Mutations in a minibinder against a Lachnospiraceae protein

The starting design was a 93-residue minibinder modelled against a pyridoxamine 5'-phosphate oxidase N-terminal domain-containing protein from Lachnospiraceae. All structures and binding effects here were computed, not measured.

Target sequence, possibly one domain of the protein: MDAQECLQILRDVKDVTFATTDENGRPRARIIDVMLVEEGRLYFCTARGKDFYRELTEGGYVAVTGMNRAFQMVRLEGKARKLGDCEFSGAAGAVRGEDR

Starting binder: QRFVRREFSLADLAEAADPSTLVFRLPVDGGEPVFVRVNPSDGSDEEAAEVARIWRRIAEDRGALDAHLRVPVPDDGSPVTVSLFRIDARLDQ

Predicted starting complex, target first:
């Protein structure tokens, strides 16, 4: 099974475990939406104010794991590369969509 | 700061005149959907265009059957910056 096929399993599971290390060397984990996989790459997002963001940007590596309904398990590890930020920038209250 | 997950309908991506600008439609309780403009806030024009391109690929790949994306946002309506990340797979690792 090549890398893209393994990543597709994670994309199909959608909500998979991402593990990081905090500033004290302790493992931290949460469920993250796998938004897109293509060309051997996995894409996801998080908010800048969360501990996860800091652990991704200041920490070392991330580990990702998931299992589909056929009990095929996938493990991925590596560094997450930040591609860029998007601000929710509508009118006052715009994050909740109270735009004018 | 407390965060909640809010669903964004990717099937409602609106055309933007600027390729680095994204517009999302946010469903709200009891009312009409409201559009939220998500503008890339960092980096060069080239980096902003790449971020916008990846979000459009996300919407295209998800299609109507998986058209919702859950994003953690502050529960008090405060503005939020959402960061896009990539992991490159290694087959023999």

The binder's fifth strand, V80 to D88, lay between two target segments, G40 to R48 and R81 to F88, making backbone hydrogen bonds to both. Along it, binder V82 met target C45 and F88, while binder F85 and I87 reached into a largely hydrophobic area around target F44. The binder's helix rested on target M35, L36 and Y43, flanked by salt bridges. Below, residues are the binder's unless marked as the target's, and the reference is the best design at that point.

1. With R62M and V82L included, the binder was predicted to track the reference closely. In the helix, M62 gave up a salt bridge to target D33 but removed a positive charge from beside target R11 and K14, effects that may have cancelled. On the fifth strand, L82 kept target F88 and exchanged target C45 for A47. The starting design remained the reference.

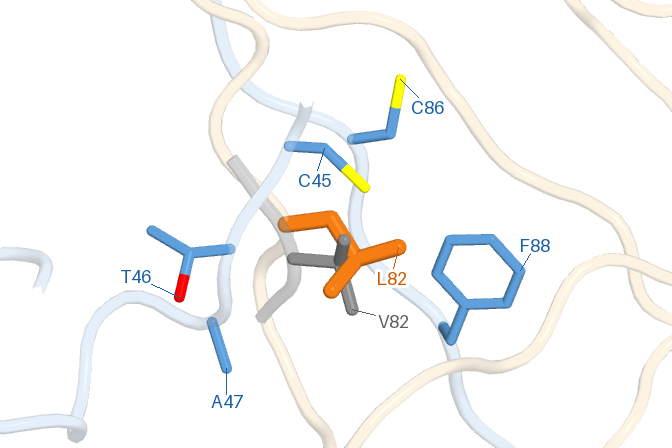
V82L near target C45, A47 and F88, with the old side chain gray, the new one orange and target residues blue. The close-ups each come from a single predicted structure, whose polar contacts are dashed; the text follows the consensus of the predictions, so the two can differ.

2. If tested, S83A with D88E was expected to come out level with the reference. A83 lost the hydrogen bond to target D85 and the contact with target K82, but kept its backbone pairing. E88 preserved the salt bridge to target R41. The serine hydroxyl seemed dispensable, at least in this combination. Neither mutation was kept.

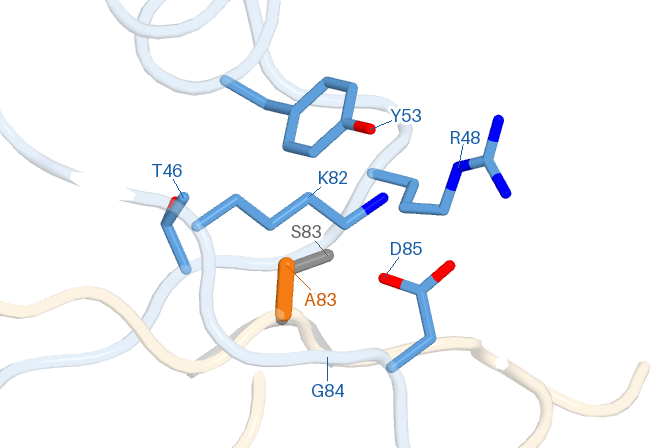
S83A with target T46, Y53, K82 and D85.

3. Change: N39L, V73S and S78E. Predicted hold on the target: neither tighter nor looser. Loop residue 39 went from grazing target D85, C86 and E87 to lying against them, with a backbone hydrogen bond to the aspartate. Positions 73 and 78 stayed marginal. Contacts lost by F3 and F8 may have offset the gain, and the reference stood.

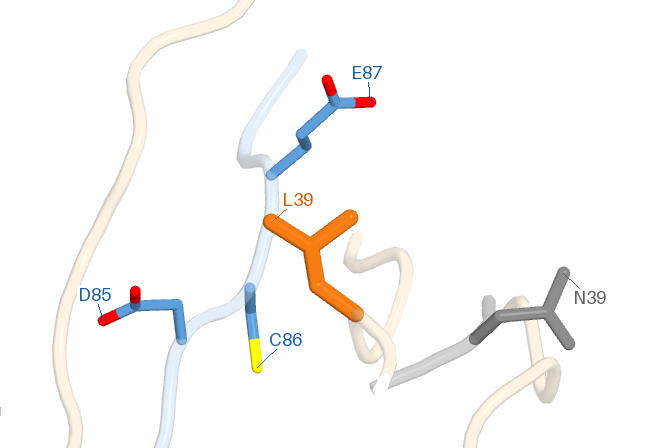
N39L beside target D85, C86 and E87, with the old binder laid onto the new pose.

4. As long as it carried F35A, P40G and S41D, the binder was predicted to outbind the reference. Where S41 had only brushed target D85, D41 formed a salt bridge with target K82 and a backbone hydrogen bond with target L83. Glycine in place of proline may have freed the loop to reach them. Position 35 had no steady contact before or after. No single mutation could be credited, and all three entered the new reference.

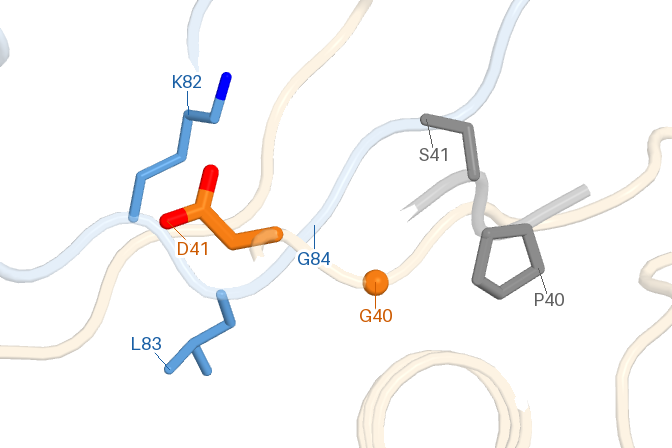
S41D and P40G near target K82, L83 and G84, with the old binder superposed on the new pose.

5. A test of L22I with D66M was expected to put the mutant behind the reference. On the second strand, I22 lost a faint contact with target C86. On the fourth, M66 still skimmed target D33 but no longer target K14. Removing an acid near that lysine may have hurt, though such light contacts explained little. Both mutations were dropped.

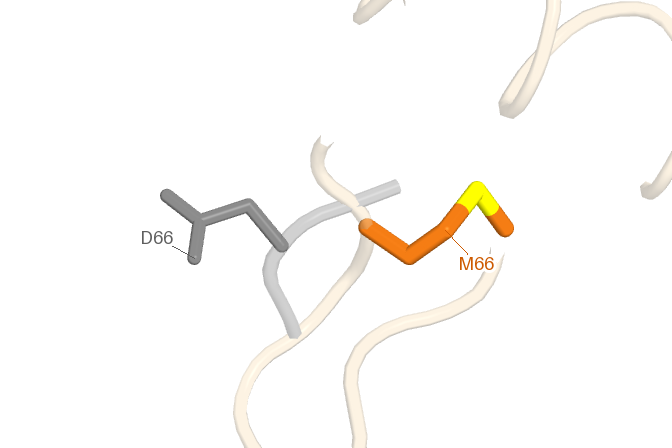
D66M, with no target residue close enough to be drawn.

6. Change: V38R and V82H. Modelled effect on binding: looser. R38 lost the valine's light touch on target D85 and C86. H82 kept its backbone pairing and target F88 but traded target C45 for T46 and A47, while V36 came away from target C86 and F88. A polar ring may suit this hydrophobic spot less well than valine or leucine, although it was not tried alone. The reference was unchanged.

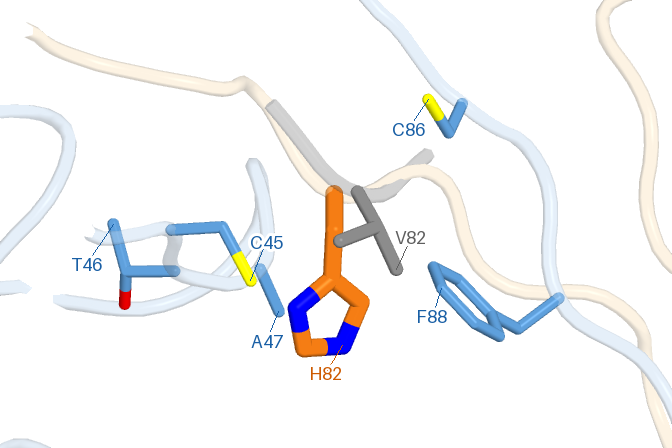
V82H among target C45, T46, A47 and F88.

7. With F8R and F85Y in place, the binder was predicted to underperform the reference. On the first strand, F8 had leaned on target F88 and V95, whereas R8 found no stable partner. Y85 retained most of the phenylalanine's neighbours, losing target T46 and T57 and adding target A80. The cost could have come from the lost ring at 8 or the hydroxyl at 85. Neither was carried forward.

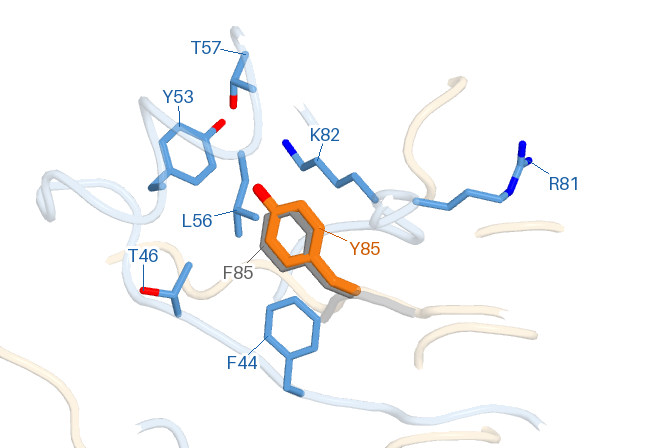
F85Y with target F44, Y53, L56 and T57.

8. If tested, V28D with F85L was expected to finish even with the reference. Loop residue 28 lost its contact with target R96. The smaller L85 no longer reached target T46, Y53 or T57, but still met target F44, L56, R81 and K82. A medium-sized hydrophobic side chain apparently sufficed in this setting. The mutant was not adopted.

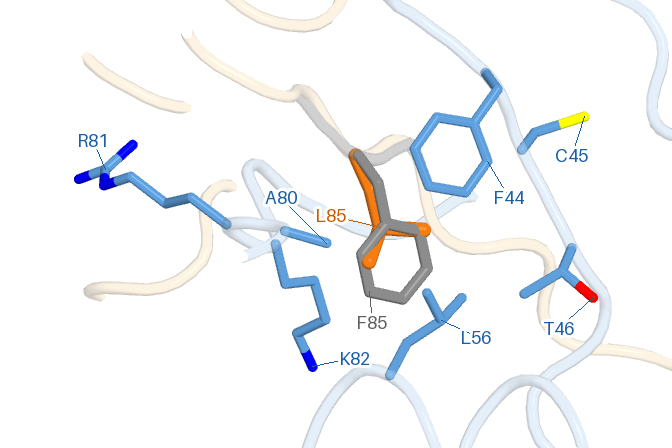
F85L with target F44, L56, R81 and K82.

9. Change: E7P, L26Y and R90I. Computed grip on the target: about the same. R90 had scarcely reached target L76 and E77, whereas I90 lay against target A92 and made backbone hydrogen bonds to target G93 and V95. Y26 lost target A94, and position 7 stayed off the interface. The pose shifted and F8 and F24 left target F88, so gains and losses may have balanced. The reference stayed.

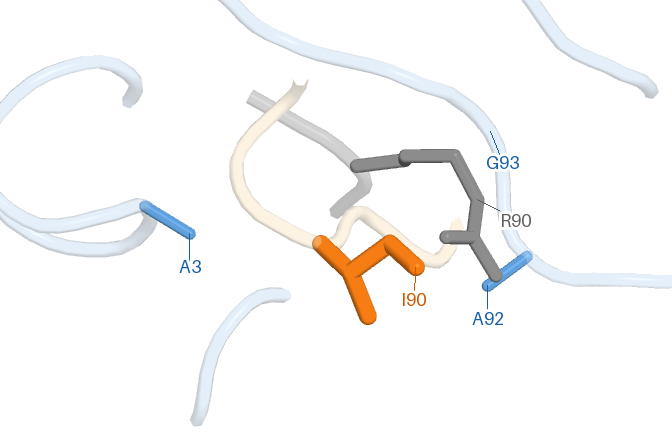
R90I near target A3, A92 and G93, with the old binder laid onto the new pose.

10. With I58E and F85A included, the binder was predicted to fall far short of the reference. In the helix, E58 gained a salt bridge to target R11 but lost target L36 and put a charge against target M35. A85 kept only target F44 among its former neighbours, and the pose moved. Stripping hydrophobic bulk from two sites probably outweighed the new ion pair. Both mutations were discarded.

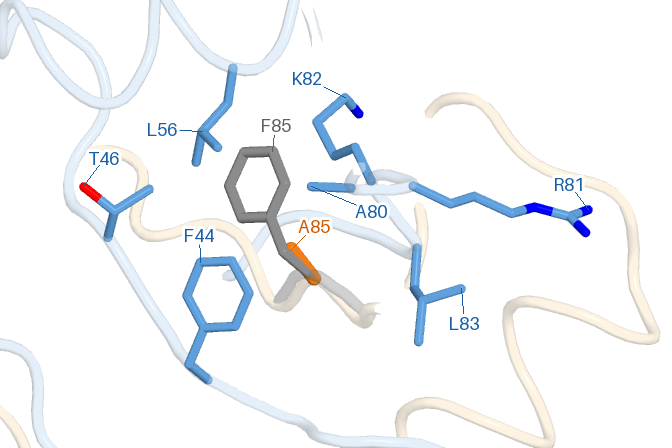
F85A with target F44, T46, L56 and K82.

11. If tested, L10Q with L84M was expected to trail the reference. L10, on the first strand, had rested on target F88, while Q10 made no lasting contact. M84 reproduced the leucine's backbone bonds to target L83 and G84 and its packing against the former. The contacts thus pointed towards position 10, without proving it responsible. Neither mutation was retained.

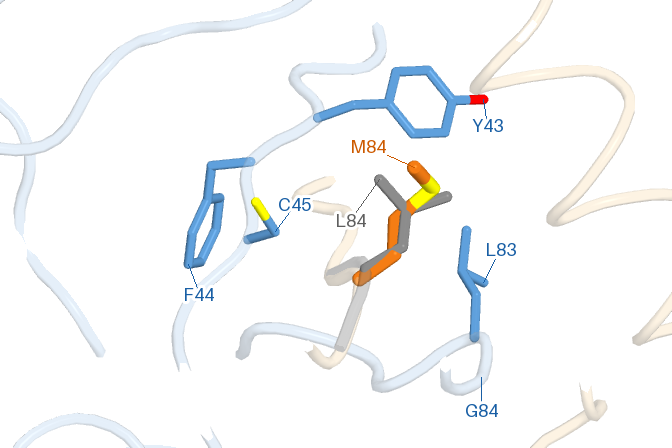
L84M near target Y43, C45, L83 and G84.

12. Change: E7Q and D29A. Predicted hold on the target: tighter. Q7, on the first strand, just reached target V95, where E7 had had no steady partner. Loop residue 29 lost a glancing contact with target R96, and D41 packed less against target K82 and L83 while keeping its polar bonds. Two peripheral negative charges were gone, but the contacts did not explain the gain. This mutant became the reference.

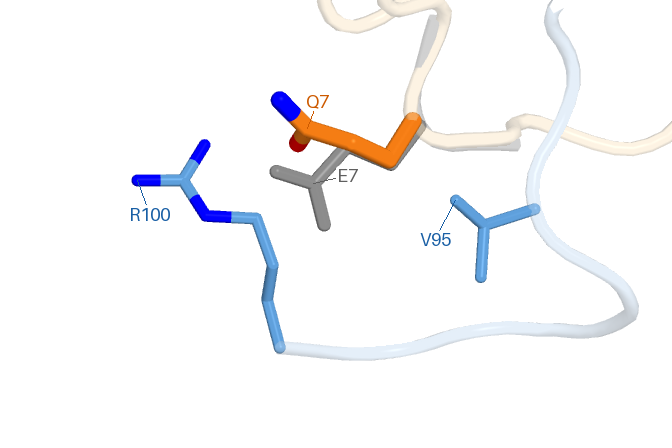
E7Q with target V95 and R100.

13. As long as it carried R37L and L84E, the binder was predicted to bind far more weakly than the reference. Position 37, on the third strand, remained at the fringe near target D85. E84 kept the leucine's backbone bonds but placed a carboxylate against target L83, where shedding water would probably be costly. L10, F24 and L69 also lost hydrophobic contacts. The mutant was set aside.

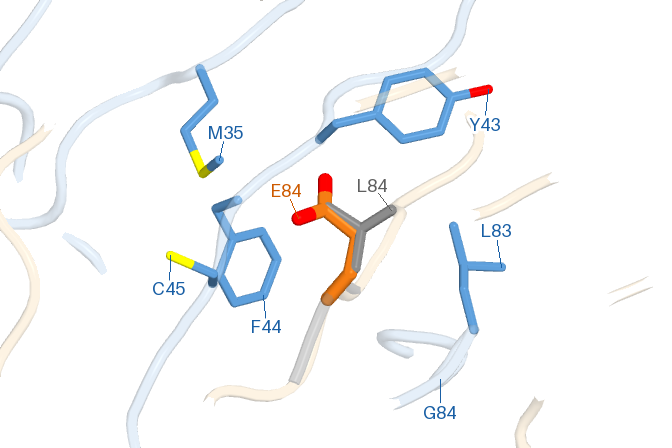
L84E among target M35, Y43, C45 and L83.

14. A test of V82A with D88Q was expected to leave the mutant far behind the reference. A82 held its backbone pairing but no longer reached target C45 or F88. Q88 replaced the salt bridge to target R41 with hydrogen bonds to that arginine and the backbone of target G40. Either loss could have mattered, since the neutral mutants with L82 or E88 had preserved both bulk and charge. The reference stood.

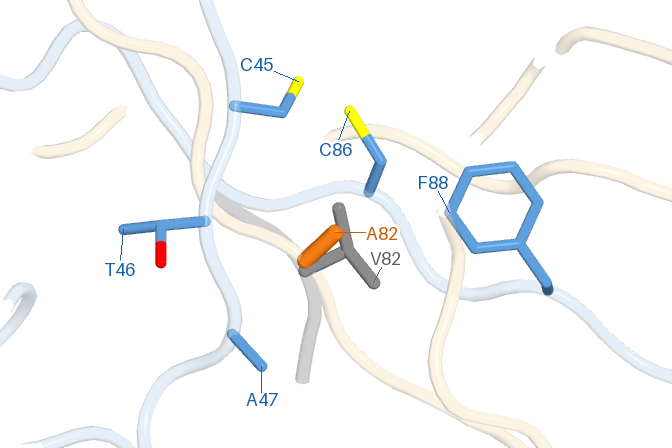
V82A with target C45, C86 and F88.

15. Change: L84F and F85L. Modelled hold on the target: much looser. F84 added contacts with target Y43 and F44, while W55 lost target C45. L85 again gave up target T46, Y53 and T57. Because F85L had been tolerated in mutant 8, crowding by the ring at 84, or the pairing of the two changes, seemed the likelier cause, though the backgrounds differed. Neither was kept.

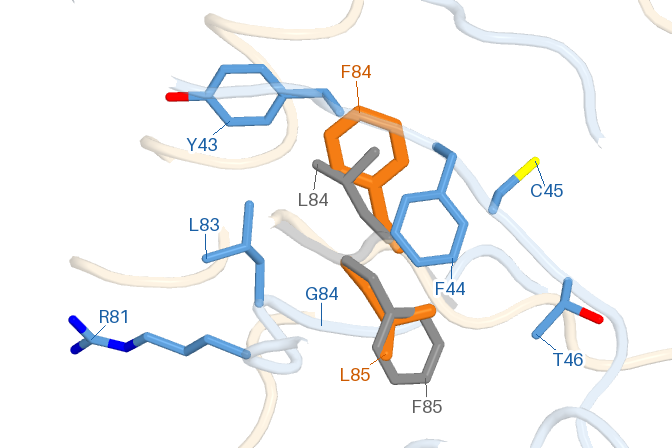
L84F and F85L near target Y43, F44, C45 and L83.

16. With R6Q and Q7N included, the binder was predicted to underperform the reference by a wide margin. R6 had sat near the like-charged target R96 and Q7 had grazed target V95, but neither replacement touched the target consistently. Relieving repulsion should have helped, so the local contacts did not account for the result. Farther away, L10 and F24 left target F88. The mutations were dropped.

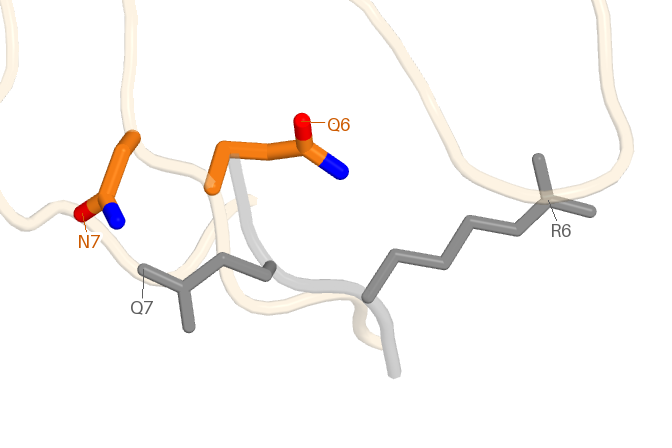
R6Q and Q7N, with the old binder laid onto the new pose and no target residue near enough to draw.

17. If tested, F8L with V36K and L65Q was expected to come out far below the reference. L8 lost the ring's contacts with target F88 and A94. On the third strand, K36 exchanged packing against target C86 and F88 for a backbone bond to target E87. Loop residue 65 lost a faint contact with target M35, and the pose shifted. Thinning the hydrophobic cluster around target F88 was a plausible cause. The reference was retained.

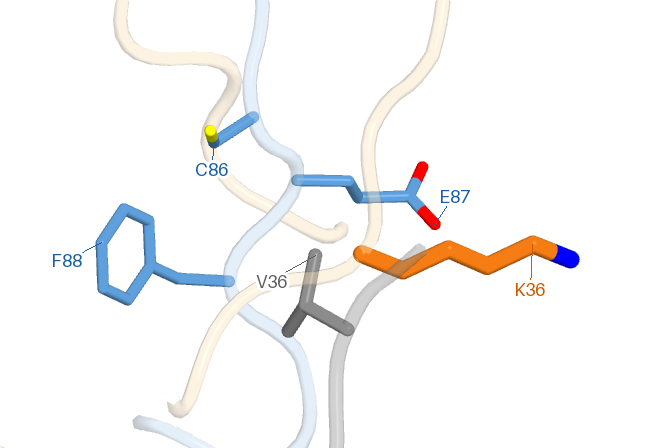
V36K beside target C86, E87 and F88.

18. Change: L26I, R62W and R86Q. Computed effect on binding: much looser. I26, like the leucine, only skimmed target A92. W62 lay against target R11, K14 and M35 but forfeited the salt bridge to target D33. Q86 removed a positive charge near target R41 and R81 and hydrogen-bonded to target Y43. These mostly reasonable exchanges left the large drop unexplained. As in mutants 13 to 17, L10 lost target F88 and F24 lost target C86, so those losses were not specific to these mutations. None of the three was kept.

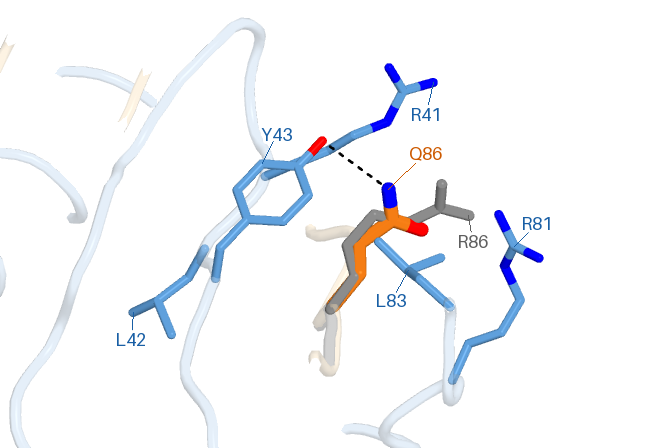
R86Q with target R41, Y43, R81 and L83.

The best design was mutant 12, which carried E7Q, D29A, F35A, P40G and S41D. It was predicted to bind far better than the start, and its interface was modelled with confidence.

Final binder: QRFVRRQFSLADLAEAADPSTLVFRLPVAGGEPVAVRVNGDDGSDEEAAEVARIWRRIAEDRGALDAHLRVPVPDDGSPVTVSLFRIDARLDQ

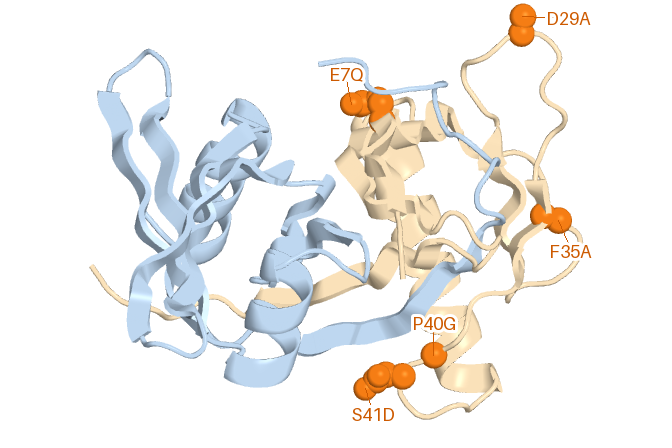
The final complex, with the target pale blue, the binder pale orange and side chains that differ from the start as orange spheres.

The predictions favored a binder whose strand from 80 to 88 paired with the target's backbone on both sides and carried well-fitted side chains. That meant valine or leucine at 82, leucine at 84, phenylalanine at 85 (leucine passed in one setting), and an acid at 88 facing target R41. I87 and the helix residue W55 also made hydrophobic contacts but were never varied.

Around that strand, the models favored hydrophobic F8, L10, F24 and V36 enclosing target F88, and I58 against target M35 and L36. The predicted gains came with a glycine and aspartate at 40 and 41 near target K82, introduced alongside A35, and with neutral residues at 7 and 29.

The changes to avoid, on these predictions, were alanine or histidine at 82, a charge or a ring at 84, alanine at 85, and polar or charged residues in the cluster around target F88. An added salt bridge or a relieved repulsion did not by itself ensure better predicted binding. Since every mutant combined several mutations, each of these positional preferences remained an inference.